Substitutions in a minibinder against a bacterial PAS domain-containing protein

Target, a bacterial PAS domain-containing protein (possibly one domain of it): MLDGMTEQIVRIMYENLPVEIMVIDAEDEIISWNKHDTRLFKRPMTAMGIDFRTYHPADSFAKAEQVIFEMKQGRRDKASFWFDLKIDTNSTERKVLVEFYALRDYNGKYLGCMQCTQDIEDIRHVQGEQRLSEDPRYESLRSVG

Starting design, an 80-residue minibinder: MSEREKAYKKGVELILRVLQHGPTEEQKKMIEKIADFLSPENRKRFLFLMNTDYDLFSDEEVDEIFEAIKEELIEFYLKL

A model of the two together, with the target as the first chain:
């Protein structure tokens, strides 16, 4: 039981997380993803059950395979890396964070891996603070339009 | 996994990889062989997918094309 959460709330939460998730099982096949309508990286339903290496450039295969191999051997639980990505032809490059998390049962058995992707460009240069207003009606308004 | 399921998976993996990363020279030859094998209607669908910027497709449009070509793609790989 997930505390007070229903299955519907869990599914809606998964879809709306501020992190793009893809999950592979112990056989390296894609079994789930969130954000079906808003993904940075496309995931048609045809991709269900496909080996996840399909979605990695050839020059990153060795590193991804090494990470997954170490997870399967119980020697690694997490990997993090980041790179610059041009999301569309007319945009500047944006910094994208990718993390892999091993999924294990309570006995430590490897169940699969969760890949987490975030566009971190806007937050990596944040300075100072921006706090919630005590009364949002008096918060700085955008121009009346 | 049946031989038909294995065949489909091979075809899907090739096509999706090419759409995301572009084809190697060997993959270009395989794409040509697939196109030559497909019925005229499915050849049009397949070549539209392969020759259009992948970012312009919705996930649903990609799924519709794969469903339309599925049986012929399977037959291609079973005869390969």

The site includes the target's strand residue E29, loop residues K42, P44, I50, D51, H56 and P57, and helical residues M45, T46 and R53 to Y55. Binder helix 1 lies along the stretch from T46 to P57, while helix 4 and the preceding loop meet K42 to T46. All structures and outcomes here are computed predictions, untested by experiment. Each trial alters the working design, the best binder so far.

1. Binder F66, in helix 4, rests against target T46. What does F66L do?

Result: Predicted binding is far weaker, and the starting design stays. The variant cannot be placed reliably on the target, which suggests that the smaller leucine fails to replace the ring's packing at T46 or within the binder.

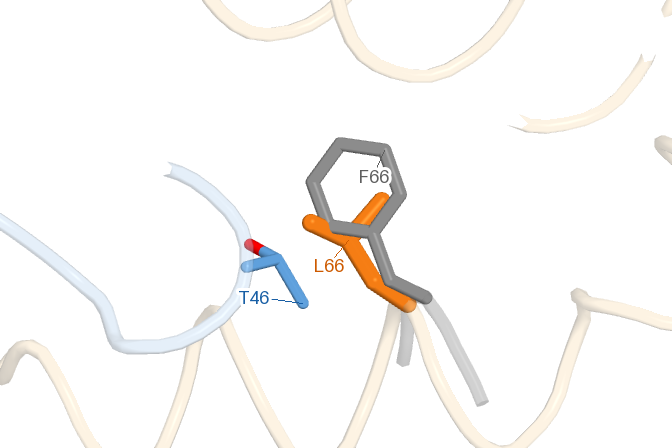
F66L beside target T46, with the old side chain in gray, the new one in orange and target residues in blue. Each close-up shows one of several predicted models, with close polar atoms joined by dashes; the text follows the consensus of the predictions, so the two can differ.

2. Binder loop residue F57 hydrogen bonds to target K42 through its backbone. How does F57L fare?

Result: It ranks about the same and is not kept. The bond to K42 survives, as is reasonable for a backbone contact, though binder E13 loses its hydrogen bond to the backbone of target D51.

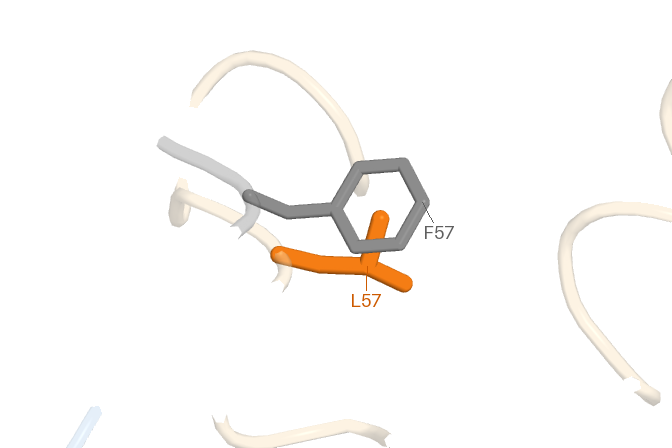
F57L, with no target residue near enough to show.

3. Binder V12, in helix 1, touches target T46 and I50. Binder D63, in helix 4, lies against target P44 and M45 and hydrogen bonds to the M45 and T46 backbone and the T46 side chain. What follows from V12M/D63Q?

Result: The pair ranks far lower and is dropped. No dependable binding arrangement emerges. Methionine may crowd its patch, or glutamine may misplace the hydrogen bonds, but the trial cannot separate the two.

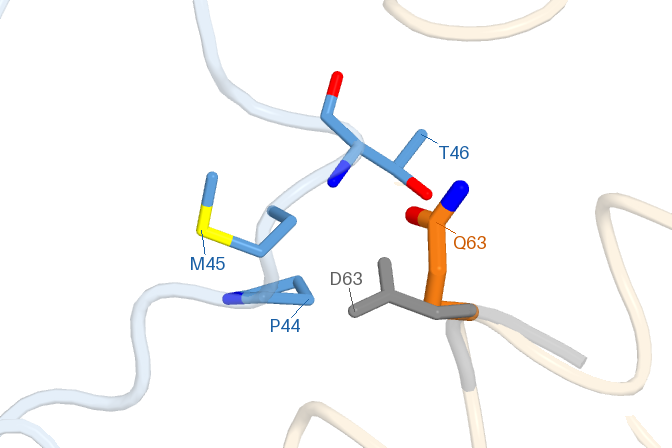
D63Q laid onto the earlier design's pose, near target P44, M45 and T46.

4. Binder Q20, in helix 1, contacts target Y55, and binder F66 contacts target T46. How does Q20K/F66L compare?

Result: It underperforms badly in silico and is set aside. Its position on the target is uncertain. F66L did the same alone, so little can be concluded about lysine at position 20.

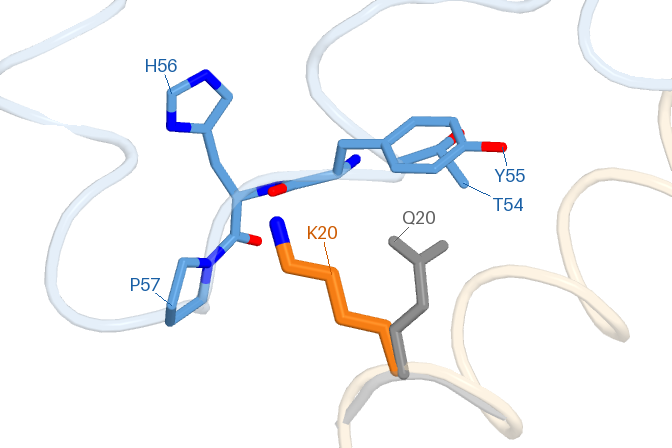
Q20K laid onto the earlier design's pose, near target T54, Y55, H56 and P57.

5. Binder H21, in helix 1, hydrogen bonds to the backbone of target T54 and touches H56 and P57. What happens with H21F?

Result: Predicted binding is stronger, and H21F enters the working design. Phenylalanine gives up the hydrogen bond but lies against target Y55 as well as H56 and P57. Elsewhere, binder D59 gains a salt bridge to target R39. A nonpolar ring probably suits this cluster of rings better than polar histidine does.

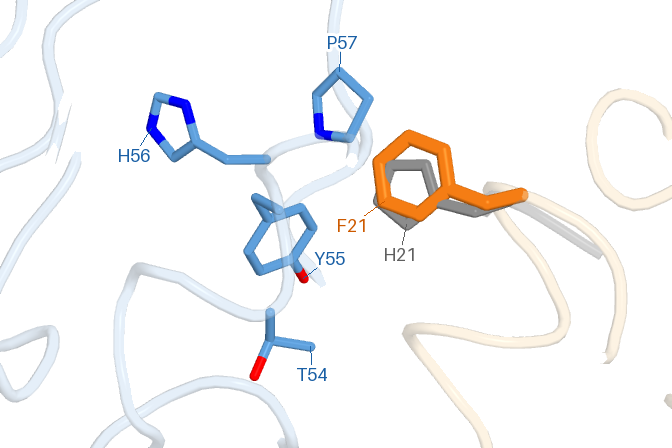
H21F with target T54, Y55, H56 and P57.

6. Binder K9, in helix 1, forms a salt bridge with target E29 and leans on I50, while binder F66 meets target T46. What is the effect of K9A/F66S?

Result: The variant ranks far lower and is discarded. A9 only grazes I50, though S66 still touches T46. Binder E13 and D59 lose polar contacts, while L16, R17 and Y54 gain contacts. Losing the E29 salt bridge, the aromatic bulk or both could account for the drop.

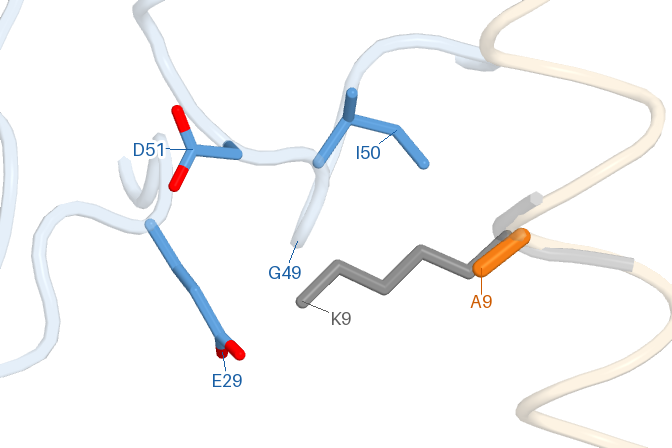
K9A with target E29, G49, I50 and D51.

7. Binder R17, in helix 1, now hydrogen bonds to the backbone of target R53 and H56. Where does R17T rank?

Result: Lower, so arginine stays. T17 makes only a glancing contact with target T54. Threonine is probably too short to reach the backbone carbonyls available to arginine.

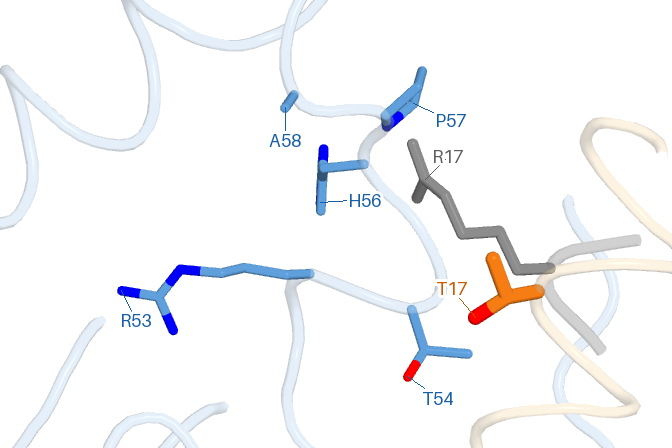
R17T with target R53, T54, H56, P57 and A58.

8. Binder E13, in helix 1, touches target I50 and hydrogen bonds to the D51 backbone. Binder D59, in helix 4, pairs with target R39, bonds to the R43 backbone and lies against R43 and P44. How does E13K/D59I perform?

Result: It underperforms in silico, and neither substitution is kept. K13 now touches target T54 and I59 touches target K42, with the old polar bonds gone. New contacts from binder K9 and L16 apparently do not compensate, and either substitution could be responsible.

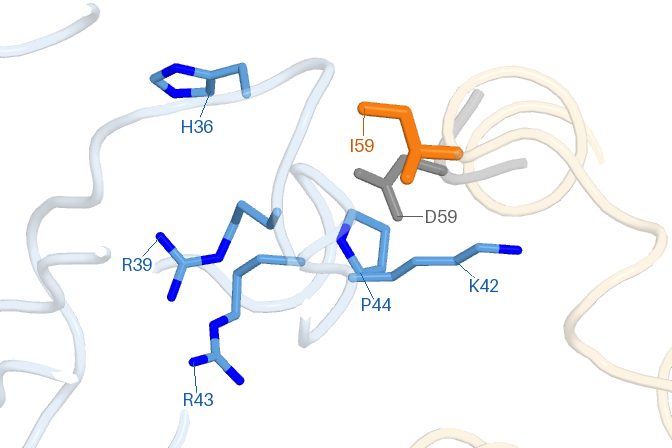
D59I with target H36, R39, K42, R43 and P44.

9. Binder R17 bonds to the backbone of target R53 and H56, and binder D59 engages target R39, R43 and P44. What does R17H/D59S do?

Result: Predicted binding is much weaker, and the working design stands. H17 merely brushes target T54 and S59 retains only P44, although the backbone of binder Y54 gains a hydrogen bond to target K42. Like threonine, histidine seems to lack arginine's reach, but D59S may share the cost.

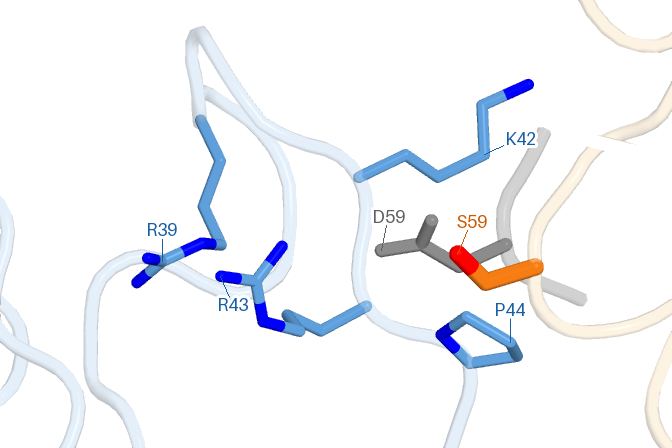
D59S with target R39, K42, R43 and P44.

10. Binder M50, in helix 3, has no lasting contact with the target, and the backbone of binder F57 bonds to target K42. How does M50I/F57L fare?

Result: The pair outperforms the working design in silico, and both are carried forward. Binder I50 stays off the interface and L57 keeps the backbone bond. Binder D59 even loses its salt bridge to target R39 and its packing against R43, so the contacts do not explain the gain. F57L alone was neutral, which hints at M50I or the combination, but that comparison predates H21F.

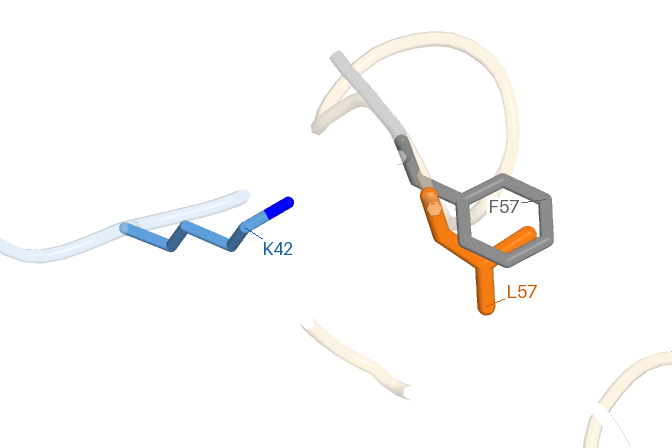
F57L with target K42.

11. Binder V12 sits against target T46 and I50, and binder F66 also meets T46. What comes of V12Y/F66Y?

Result: It ranks far lower and is not adopted. The binder has no reliable placement. Both substitutions add bulk and a hydroxyl near T46, so crowding is plausible, though neither is tested alone.

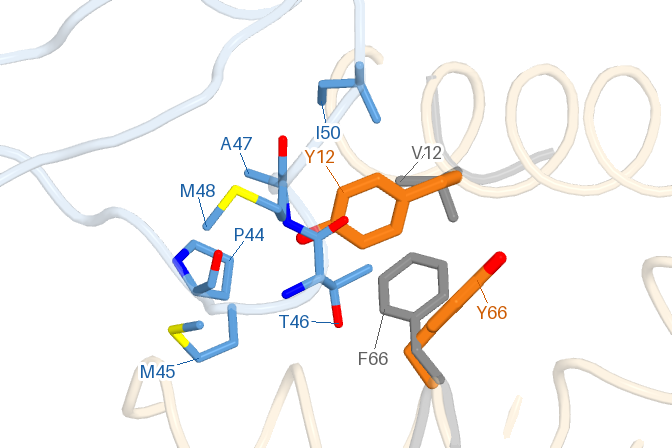
V12Y/F66Y laid onto the earlier design's pose, near target P44 to M48 and I50.

12. Binder Q20 now hydrogen bonds to the backbone of target T54 and touches Y55, while binder D59 rests on target P44. How does Q20F/D59T compare?

Result: Predicted binding is weaker, so both are left behind. F20 keeps the Y55 contact without the hydrogen bond, T59 touches target R43 and P44, and binder Y54 gains a bond to the backbone of target K42. The cost may lie in the lost T54 bond or in removing a negative charge beside a basic loop.

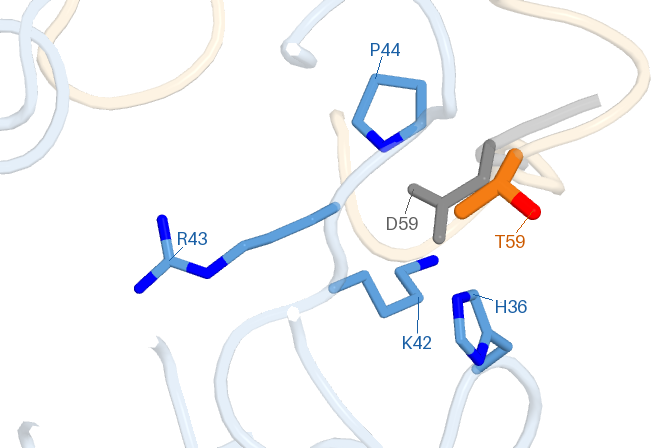
D59T with target H36, K42, R43 and P44.

13. Binder F48, in helix 3, makes no consistent contact with the target. What is the effect of F48Y?

Result: The ranking is essentially unchanged, and F48 stays. Tyrosine also remains off the interface, so its hydroxyl presumably has no partner on the target.

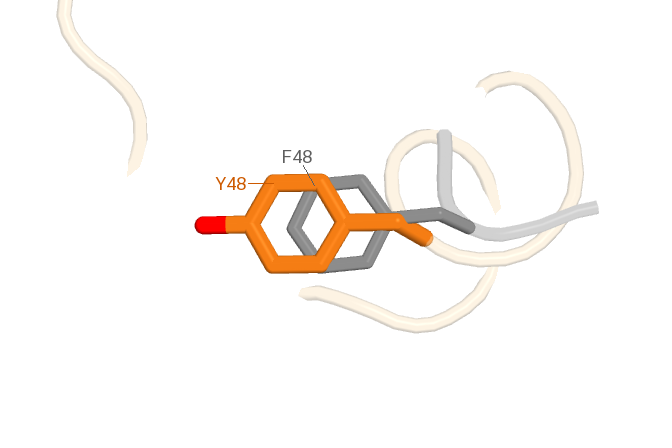
F48Y, with no target residue near enough to show.

14. Neither binder S2, in a loop at the N terminus, nor binder L19, in helix 1, touches the target persistently. Where does S2T/L19A rank?

Result: It ranks higher and becomes the working design. Neither new residue holds a target contact. Binder D59 gains contact with target K42 and R43, while binder Y54 loses its packing against K42. A subtle repositioning is possible, but the contacts give no clear explanation, and neither substitution can be credited alone.

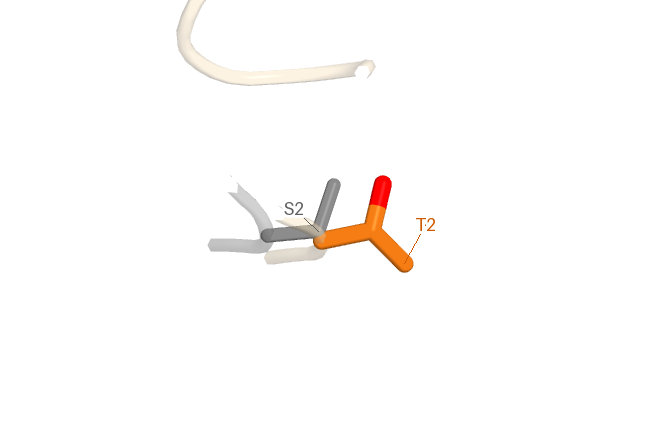
S2T, with no target residue near enough to show.

15. Binder E13 touches target I50 and bonds to the D51 backbone, while its helix 1 neighbor L16 skims target I50, T54 and Y55. What happens with E13D/L16I?

Result: The variant underperforms by a wide margin in silico and is dropped. No trustworthy complex is predicted. Aspartate may be too short to reach D51, or beta-branched isoleucine may disturb the helix or its fit.

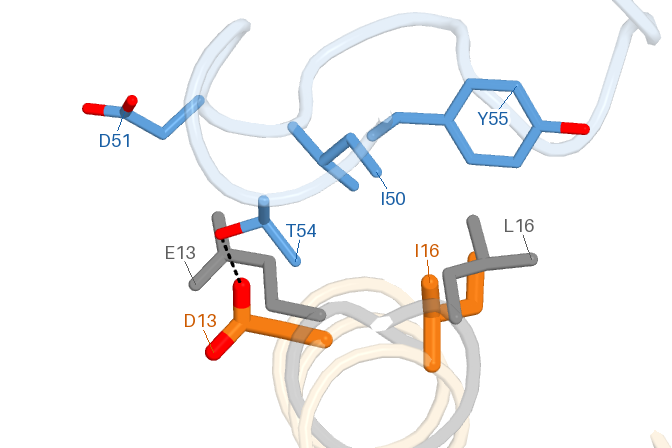
E13D/L16I laid onto the earlier design's pose, near target I50, D51, T54 and Y55.

16. Binder D63 still lies against target P44 and M45 and hydrogen bonds to the M45 and T46 backbone and the T46 side chain. What does D63L do?

Result: Predicted binding is far weaker, and aspartate stays. The variant finds no well-defined position on the target. Aspartate likely caps the start of a target helix by accepting bonds from exposed backbone NH groups. Leucine cannot do this, and the longer, neutral glutamine of trial 3 may do it poorly.

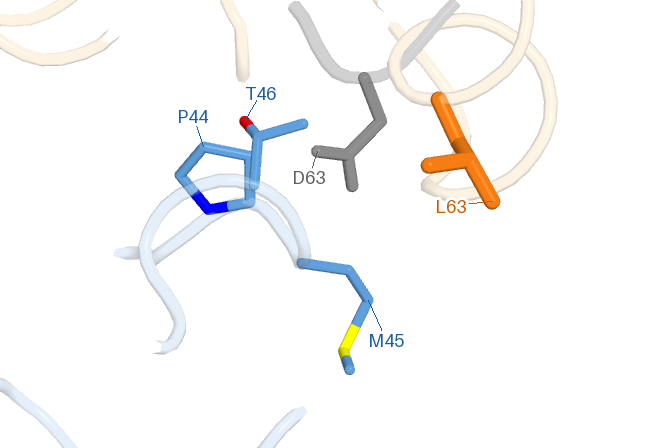
D63L laid onto the earlier design's pose, near target P44, M45 and T46.

The best design overall comes from trial 14 and carries S2T/L19A/H21F/M50I/F57L. It ranks far higher than the start, and its interface is predicted with confidence.

Final sequence: MTEREKAYKKGVELILRVAQFGPTEEQKKMIEKIADFLSPENRKRFLFLINTDYDLLSDEEVDEIFEAIKEELIEFYLKL

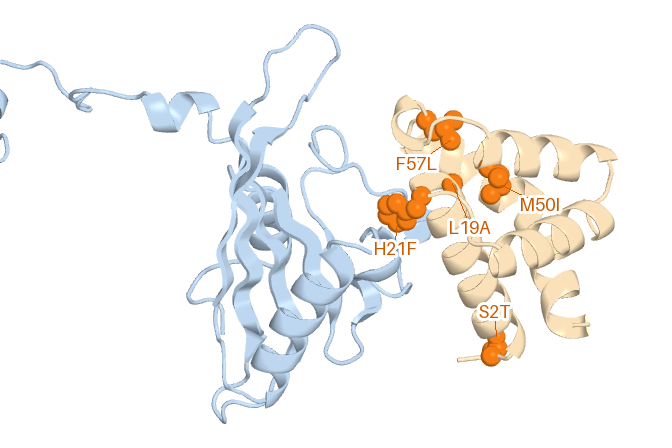
The final complex, with the target in pale blue, the binder in pale orange and side chains that differ from the start as orange spheres.

The predictions favor a binder that hydrogen bonds to the target's exposed backbone and fits nonpolar side chains around those bonds. On binder helix 4, they favor aspartate at 63 for target M45 and T46, and phenylalanine at 66 against T46. On helix 1, they favor arginine at 17 to reach the backbone of target R53 and H56, and phenylalanine at 21 against Y55, H56 and P57. Single substitutions support each of these choices.

Paired substitutions give more tentative support to keeping binder K9 opposite target E29, a compact V12 against target T46 and I50, and the long polar E13 and Q20 for the backbone of target D51 and T54. They also favor binder D59 beside the target's K42 to P44 loop, although its salt bridge to R39 appears dispensable.

The predictions argue against shortening residue 17, making 63 nonpolar or replacing F66, and suggest caution about adding bulk at 12. Positions off the interface are worth exploring, since M50I/F57L and S2T/L19A both rank higher without the substituted residues gaining any target contact.